The target was a SAV-6107-like HEPN domain-containing protein from Phycicoccus, possibly a single domain of it.

Target sequence: MTTSTLALVERAHDSLLVGYAAESATARHHAAQIAALRAAAAVVAARDRRDRSSSLGPVSLWDLLGRLTPELSEWARHFAVITRRMPLVESGRIRVSVREADDLLRDAEAFLARAELVIGLPTRVDPTPRLAPVRSA

Starting nanobody and first template, numbered sequentially: QVKLQESGGGLVQPGGSLRLSCASSVPNIRFNYGGWYRQAPGKQRELVAGITRSGYTAYADSVKGRFTISRDDAKNTVFLQMNSLTTEDTAVYYCNARILTGDVRGDYWGQGTQVTVSS

Backbone model:
């Protein structure tokens, strides 16, 4: 286990707390995305002999995660969609509802638990993390 | 409707300890986040400690090593153990819980409990 892997997991948990404490849906949604990106970077750091997580943009990180870790590919596709939308959210062209922000934060928490299992860290949540993101009907 | 009730505040001497409790009025609620915040006179409310459903915790720098947040989901309760108190810890302490799913989703705050540290 590399030092960067552990640091990224810790920073992912910090981002979840920022999201839970956030006052606005936009801030909550942003913090949830950052937590997910840090969790993905931790898996890449653990699995890629050349840790490229720090040199990649967010979209490229999701592509790499899916290739390195096929069991996380549905998570990677889910968050890649969110990442592509982020400039529109930040510019105000897309508004994020409280429900959407809460759902993303919940997804980020589940993804971090799954990422910890894949890395080989003990998870601190329910015994069986979700294997895939929850889809809106 | 979910209501939060803080207890355990009071007057204590410097170096003393207090344990704050925050209980939910609705049984069997599993909140996603519990937090303790404080507001001293003339200051903005600040995060003191937070805890997630997974048990991950974070603390303000000013309380690290002295305060411990914990949760008991069976009792729908969040605790804040405060040790080695100083006069700078004097404030009204507020409990916050956030529930992200289900019929009771929402952001809930208690009324606050006064903590006063003075000789």
């Amino acid at each position: 286990m590399t030092t960067s892997t552990l640091a990224l997991v810790e920073r992912a948990h910090d981002s979840l707390l920022v999201g839970y404490a956030a006052e606005s849906a936009t801030a909550r949604h942003h913090a949830a995305q950052i937590a997910a990106l840090r969790a993905a970077a931790a898996v890449v750091a653990a699995r890629d002999r050349r840790d490229r997580s720090s040199s990649l943009g967010p979209v490229s990180l999701w592509d790499l995660l899916g290739r390195l870790t096929p069991e996380l590919s549905e998570w990677a596709r889910h968050f890649a969609v969110i990442t592509r939308r982020m400039p529109l959210v930040e510019s105000g062209r897309i508004r994020v509802s409280v429900r959407e922000a809460d759902d993303l934060l919940r997804d980020a928490e589940a993804f971090l638990a799954r990422a910890e299992l894949v890395i080989g860290l003990p998870t601190r949540v329910d015994p069986t993390p979700r294997l895939a993101p929850v889809r809106s009907a | 409707q979910v209501k939060l009730q803080e207890s355990g505040g009071g007057l204590v001497q410097p170096g003393g300890s207090l344990r704050l409790s925050c209980a939910s009025s609705v049984p069997n609620i599993r909140f996603n986040y519990g937090g303790w915040y404080r507001q001293a006179p003339g200051k903005q409310r600040e995060l003191v400690a937070g805890i997630t459903r997974s048990g991950y915790t974070a603390y303000a720098d000013s309380v690290k090593g002295r305060f411990t947040i914990s949760r008991d989901d069976a009792k729908n309760t969040v605790f804040l153990q405060m040790n080695s108190l100083t006069t700078e810890d004097t404030a009204v302490y507020y409990c916050n819980a956030r529930i992200l799913t289900g019929d009771v989703r929402g952001d809930y705050w208690g009324q606050g409990t006064q903590v006063t540290v003075s000789s």

All structures and binding effects were computed, not measured.

## Mutant 1: S54N/Y56A

In the binder's CDR2, S54 lay against target V125, while Y56 contacted target H13, D14 and L17, hydrogen-bonding to D14. Relative to the template, predicted binding deteriorated. N54 still met V125, but A56 only grazed L17, so removing the ring may have left too little contact with this helix.

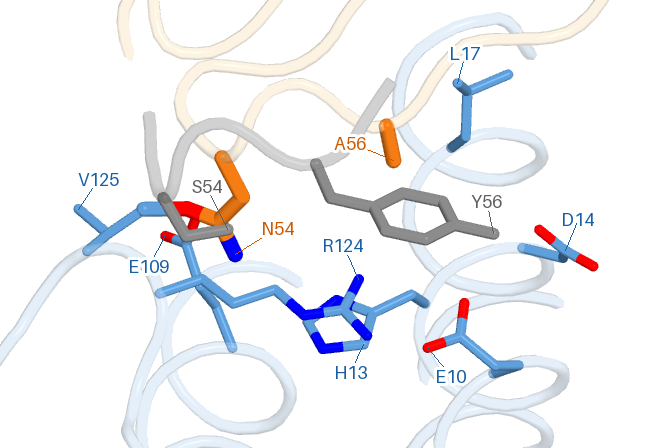
S54N/Y56A near target H13, D14, L17 and V125, with old side chains gray, new ones orange and target residues blue. These views use one predicted model apiece and draw its polar contacts as dashes; the text counts only contacts that most of the models share.

## Mutant 2: Y56N/T57S

Binder Y56 was replaced again, along with T57, which brushed target L17. The pair was predicted to make little difference to binding, and the template stayed. S57 remained peripheral, and N56 contacted only target H13. The hydrogen bond to target D14 therefore seemed dispensable.

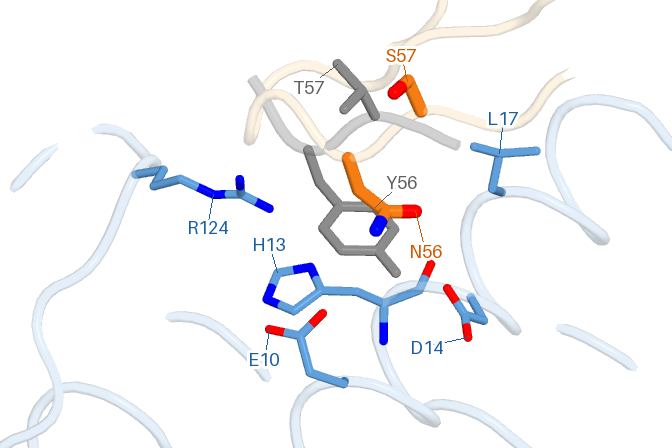
Y56N/T57S near target H13, D14 and L17.

## Mutant 3: Y33M/T101Y

Binder Y33, in CDR1, rested on target L17 and Y20, and T101, in CDR3, on target R106. The substitutions left the modelled hold on the target far looser. The binder shifted, bringing M33 against target H13 and L17, and Y101 against target L6. Losing the ring that met Y20 may have contributed, as may the added bulk at 101.

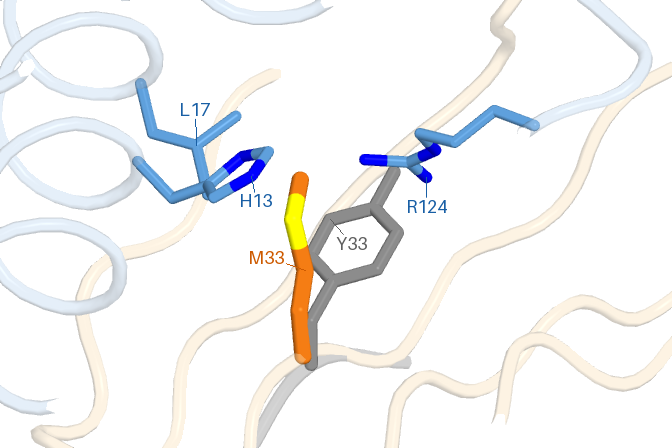
Y33M near target H13 and L17, with the template superposed on the mutant.

## Mutant 4: R98K/R105H

In CDR3, R98 hydrogen-bonded to the backbone of target Y20 and A22, close to target R28. Binder R105 formed a salt bridge with target D102 but lay against target R99. Predicted binding improved, making this the template.

K98 kept the bond to Y20 and still neighbored R28. H105 hydrogen-bonded to D102 and contacted R99. A largely neutral histidine plausibly eased repulsion from R99 while still serving the acid, though neither substitution was tested alone.

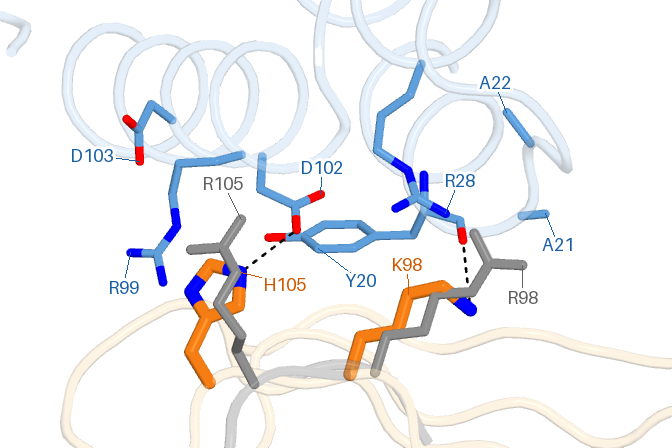
R98K/R105H near target Y20, R28, R99 and D102.

## Mutant 5: Y33L/Y56L/A58V/L100I

Binder Y33 contacted target L17 and Y20, Y56 met target H13, and A58 grazed L17. Binder L100 lay among target Y20, D102, L105 and R106. The combination was predicted to impair binding greatly. The binder docked differently, with I100 at target V9, E10 and H13, and L33 touching only L17. Losing two aromatic rings may have unseated it, but no single cause could be separated.

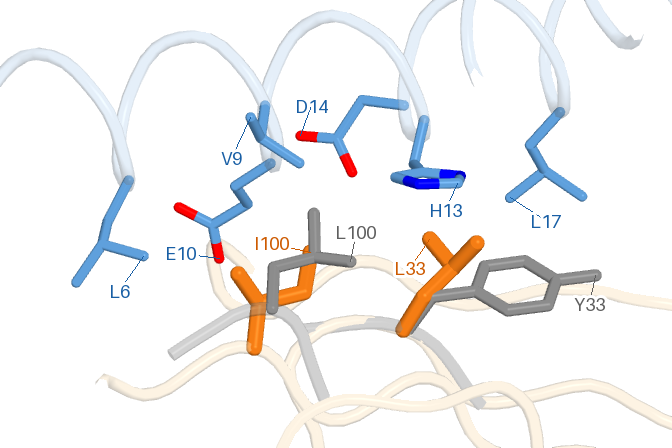
Y33L/L100I near target V9, E10, H13 and L17, with the template superposed on the mutant.

## Mutant 6: Y56H/G102P

Binder Y56 touched target H13, whereas G102 in CDR3 had no lasting contact. These substitutions left the computed hold tighter and were carried forward. H56 contacted H13 and hydrogen-bonded to target D14, and P102 met target R106. Binder N32 also gained a hydrogen bond to target E109. The compact polar ring probably suited the acidic neighbor, and proline may have stiffened the loop.

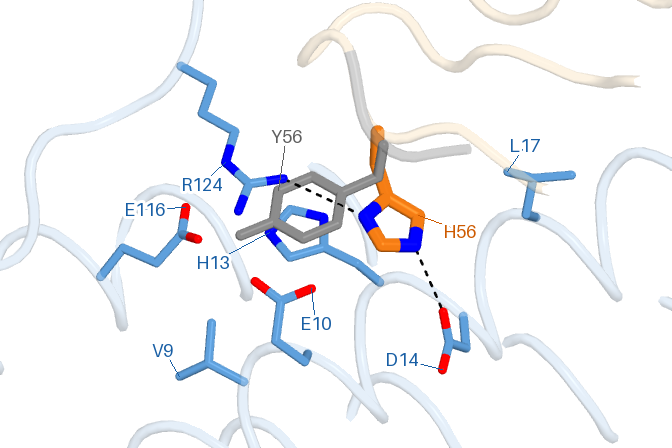
Y56H near target H13, D14 and L17.

## Mutant 7: R30H/N32I/L100Y/P102G

Binder R30 skimmed target V125 and D126, and N32 engaged target Y20 and E109. Binder L100 contacted target Y20 and D102, and P102 touched target R106. Predicted binding deteriorated sharply. The binder moved, with H30, I32 and Y100 all reaching target L6 and G102 making no lasting contact. Isoleucine could not reproduce the hydrogen bond to E109, one possible reason for the move.

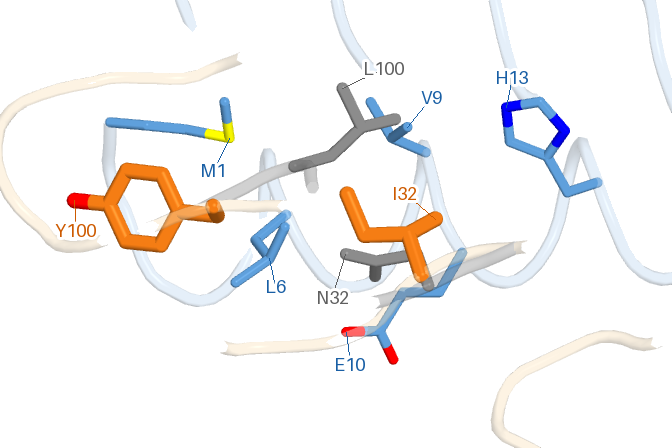
N32I/L100Y near target M1, L6, V9 and E10, with the template superposed on the mutant.

## Mutant 8: N32S/T52S

Binder N32 lay on target Y20 and bonded to target E109, while T52 in CDR2 rested on target L17. The pair was predicted to impair binding severely. No reliable binding arrangement emerged, so new contacts could not be assigned. Serine may have been too short to reach E109 from 32 or to cover L17 from 52.

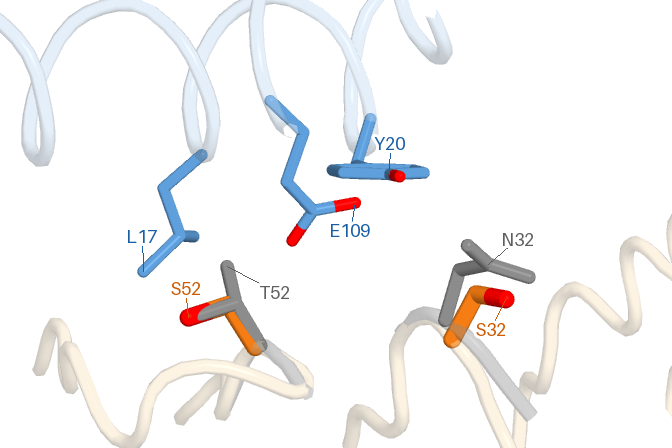
N32S/T52S near target L17, Y20 and E109, with the mutant superposed on the template.

## Mutant 9: Y33F/T52I/A58K/L100Y

Binder Y33, T52 and A58 all contacted target L17, with Y33 also on target Y20. Binder L100 met Y20 and target D102. The modelled hold became tighter, and this mutant became the template.

F33 extended to target A21, I52 covered target H13, L16 and L17, and K58 formed a salt bridge with target D14. Y100 stayed against Y20, hydrogen-bonding to target R28 and D102 and, through backbone, to target R106. Fuller nonpolar coverage with matching polar groups at its edges probably helped. L100Y had also appeared in mutant 7, showing how grouped substitutions can obscure individual effects.

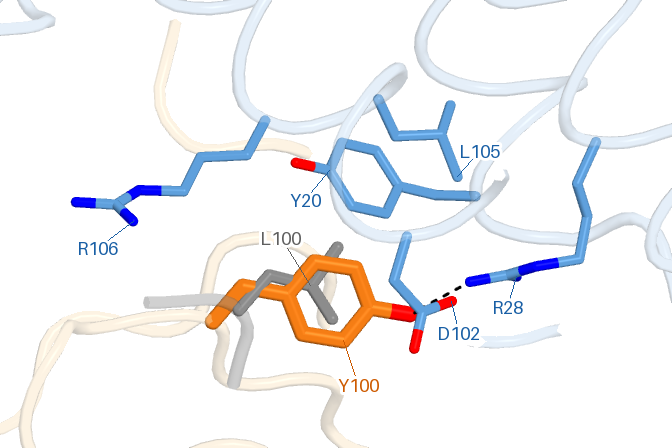
L100Y near target Y20, R28, D102 and R106.

## Mutant 10: R30A/F33H/Y100Q/D103S

Binder R30 grazed target D126, and binder D103 had no stable partner. F33 covered target L17, Y20 and A21, while Y100 engaged target Y20, R28, D102 and R106. Predicted binding deteriorated greatly, and the complex could not be modelled with confidence. Making both residues beside Y20 more polar probably sacrificed central packing.

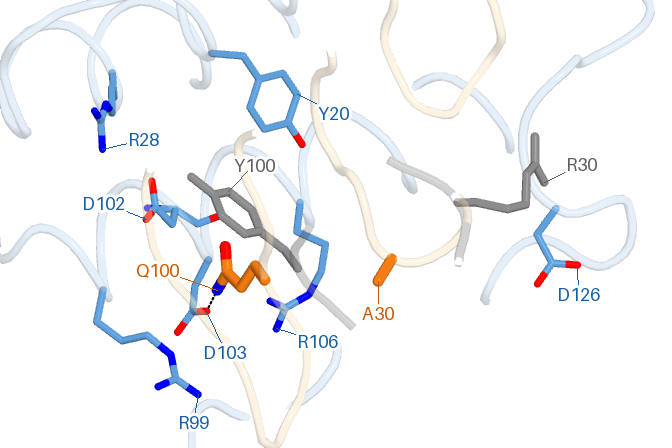
R30A/Y100Q near target Y20, R28, D102 and D126.

## Mutant 11: R53Q/S54F

In CDR2, R53 lay against target E109 and V125, and S54 now hydrogen-bonded to target H13. The substitutions were predicted to impair binding greatly. Q53 scarcely reached E109, and F54 rested on target R124. That contact apparently could not compensate for losing the serine's hydrogen bond and the positive charge near E109.

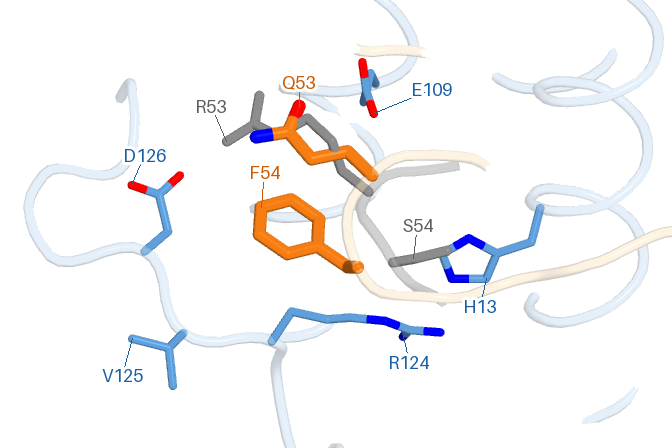
R53Q/S54F near target H13, E109, R124 and V125.

## Mutant 12: G50I/H105L

Binder G50 in CDR2 skimmed target L17, while H105 contacted target R99 and hydrogen-bonded to target D102. The pair left the computed hold much looser. I50 met L17, but binder F33 and H56 lost it, suggesting crowding. L105 lay among target R99, D102, D103 and R106, a charged patch to which its side chain could offer no hydrogen bond.

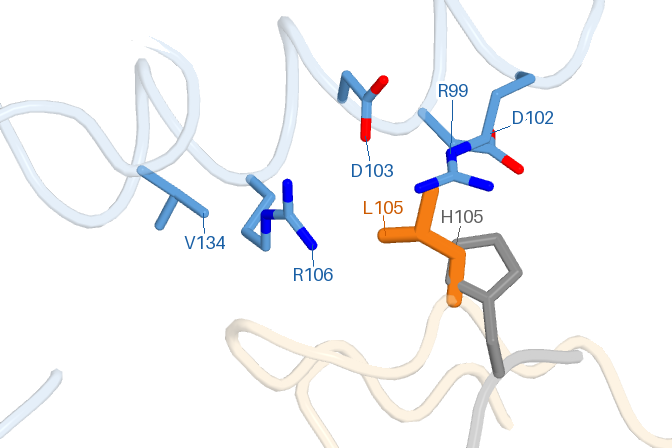
H105L near target R99, D102, D103 and R106.

## Mutant 13: R30N/P102I

Binder R30 and P102 only brushed target D126 and R106, respectively. Predicted binding persisted essentially unchanged, and the template was retained. N30 had no lasting contact and I102 remained marginal. Both positions seemed peripheral, and proline itself appeared unnecessary at this stage.

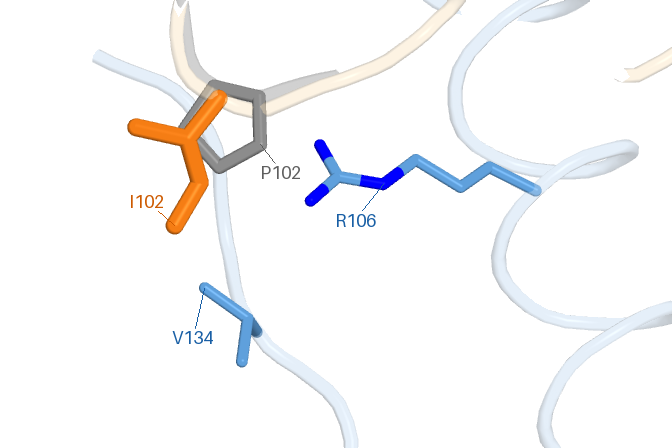
P102I near target R106 and V134.

## Mutant 14: K98F/P102E

Binder K98 lay along target Y20 and hydrogen-bonded to its backbone, near target R28, while P102 grazed target R106. The pair was predicted to impair binding severely. No dependable arrangement was found. Phenylalanine removed the like charge near R28 but also the hydrogen-bond donor, which may have mattered more; an effect of E102 could not be excluded.

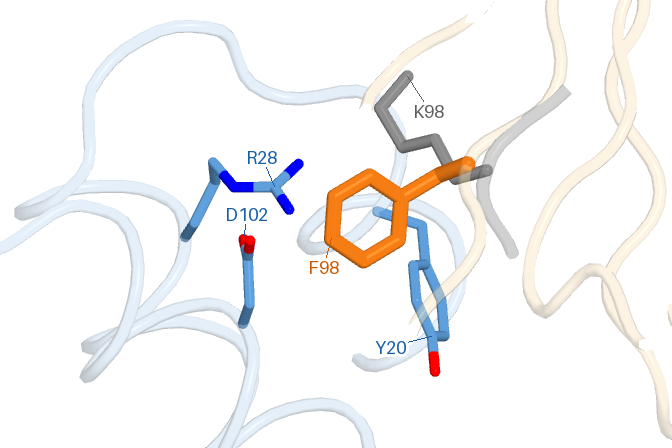
K98F near target Y20, R28 and D102, with the mutant superposed on the template.

## Mutant 15: I51V/S54W

Binder I51 made only glancing contact with target L17, and S54 hydrogen-bonded to target H13. The modelled hold became far looser. V51 stayed marginal, while W54 spread across target H13, E109, R124 and V125. The serine's bond disappeared, as did that between binder Y100 and target R28. Together with mutant 11, this suggested that bulk at 54 disturbed the fit.

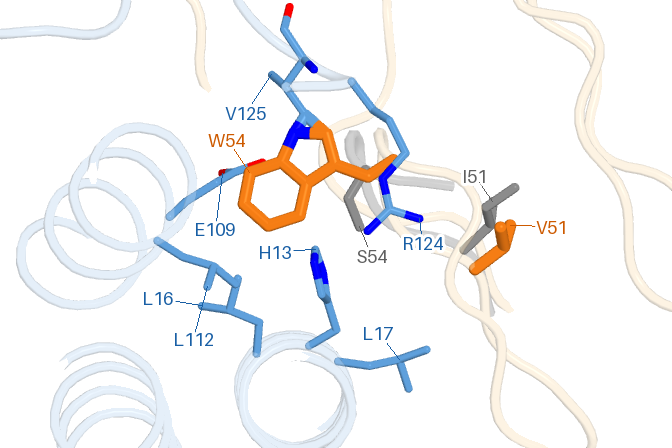
I51V/S54W near target H13, E109, R124 and V125.

## What the predictions favored

Mutant 9 was the best design, carrying Y33F/T52I/Y56H/A58K/R98K/L100Y/G102P/R105H. Its interface was modelled confidently, and its predicted binding far exceeded that of the starting nanobody.

Final sequence: QVKLQESGGGLVQPGGSLRLSCASSVPNIRFNFGGWYRQAPGKQRELVAGIIRSGHTKYADSVKGRFTISRDDAKNTVFLQMNSLTTEDTAVYYCNAKIYTPDVHGDYWGQGTQVTVSS

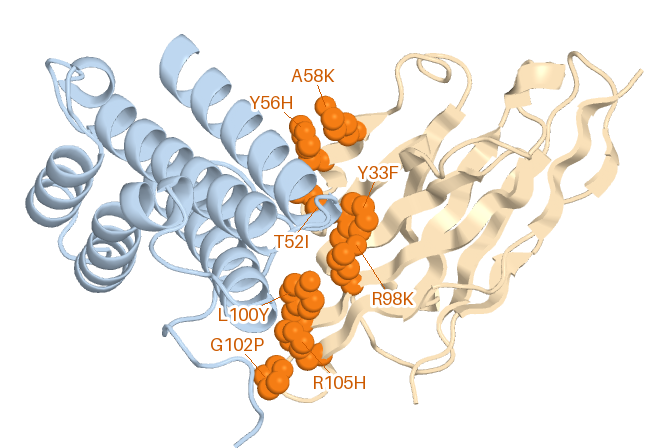
The final complex, with the target pale blue, the binder pale orange and side chains differing from the start as orange spheres.

The predictions favored nonpolar coverage of target L17 and Y20, supplied by an aromatic ring at binder 33, isoleucine at 52 and tyrosine at 100, whose hydroxyl suited nearby target R28 and D102. Around this center they favored polar partners: binder N32 and R53 by target E109, a small hydrogen-bonding residue at 54 for target H13, and H56 and K58 by target D14. In CDR3, they favored a donor at 98 for the target Y20 backbone and histidine at 105 between target R99 and D102.

Binder positions 30, 57 and 102 tolerated some variation. The changes to avoid, each seen only in combination, were bulk at binder 50 or 54, shortening at 32 or 52, loss of the aromatic residues at 33 and 100, and nonpolar replacements at 32, 56, 98 or 105.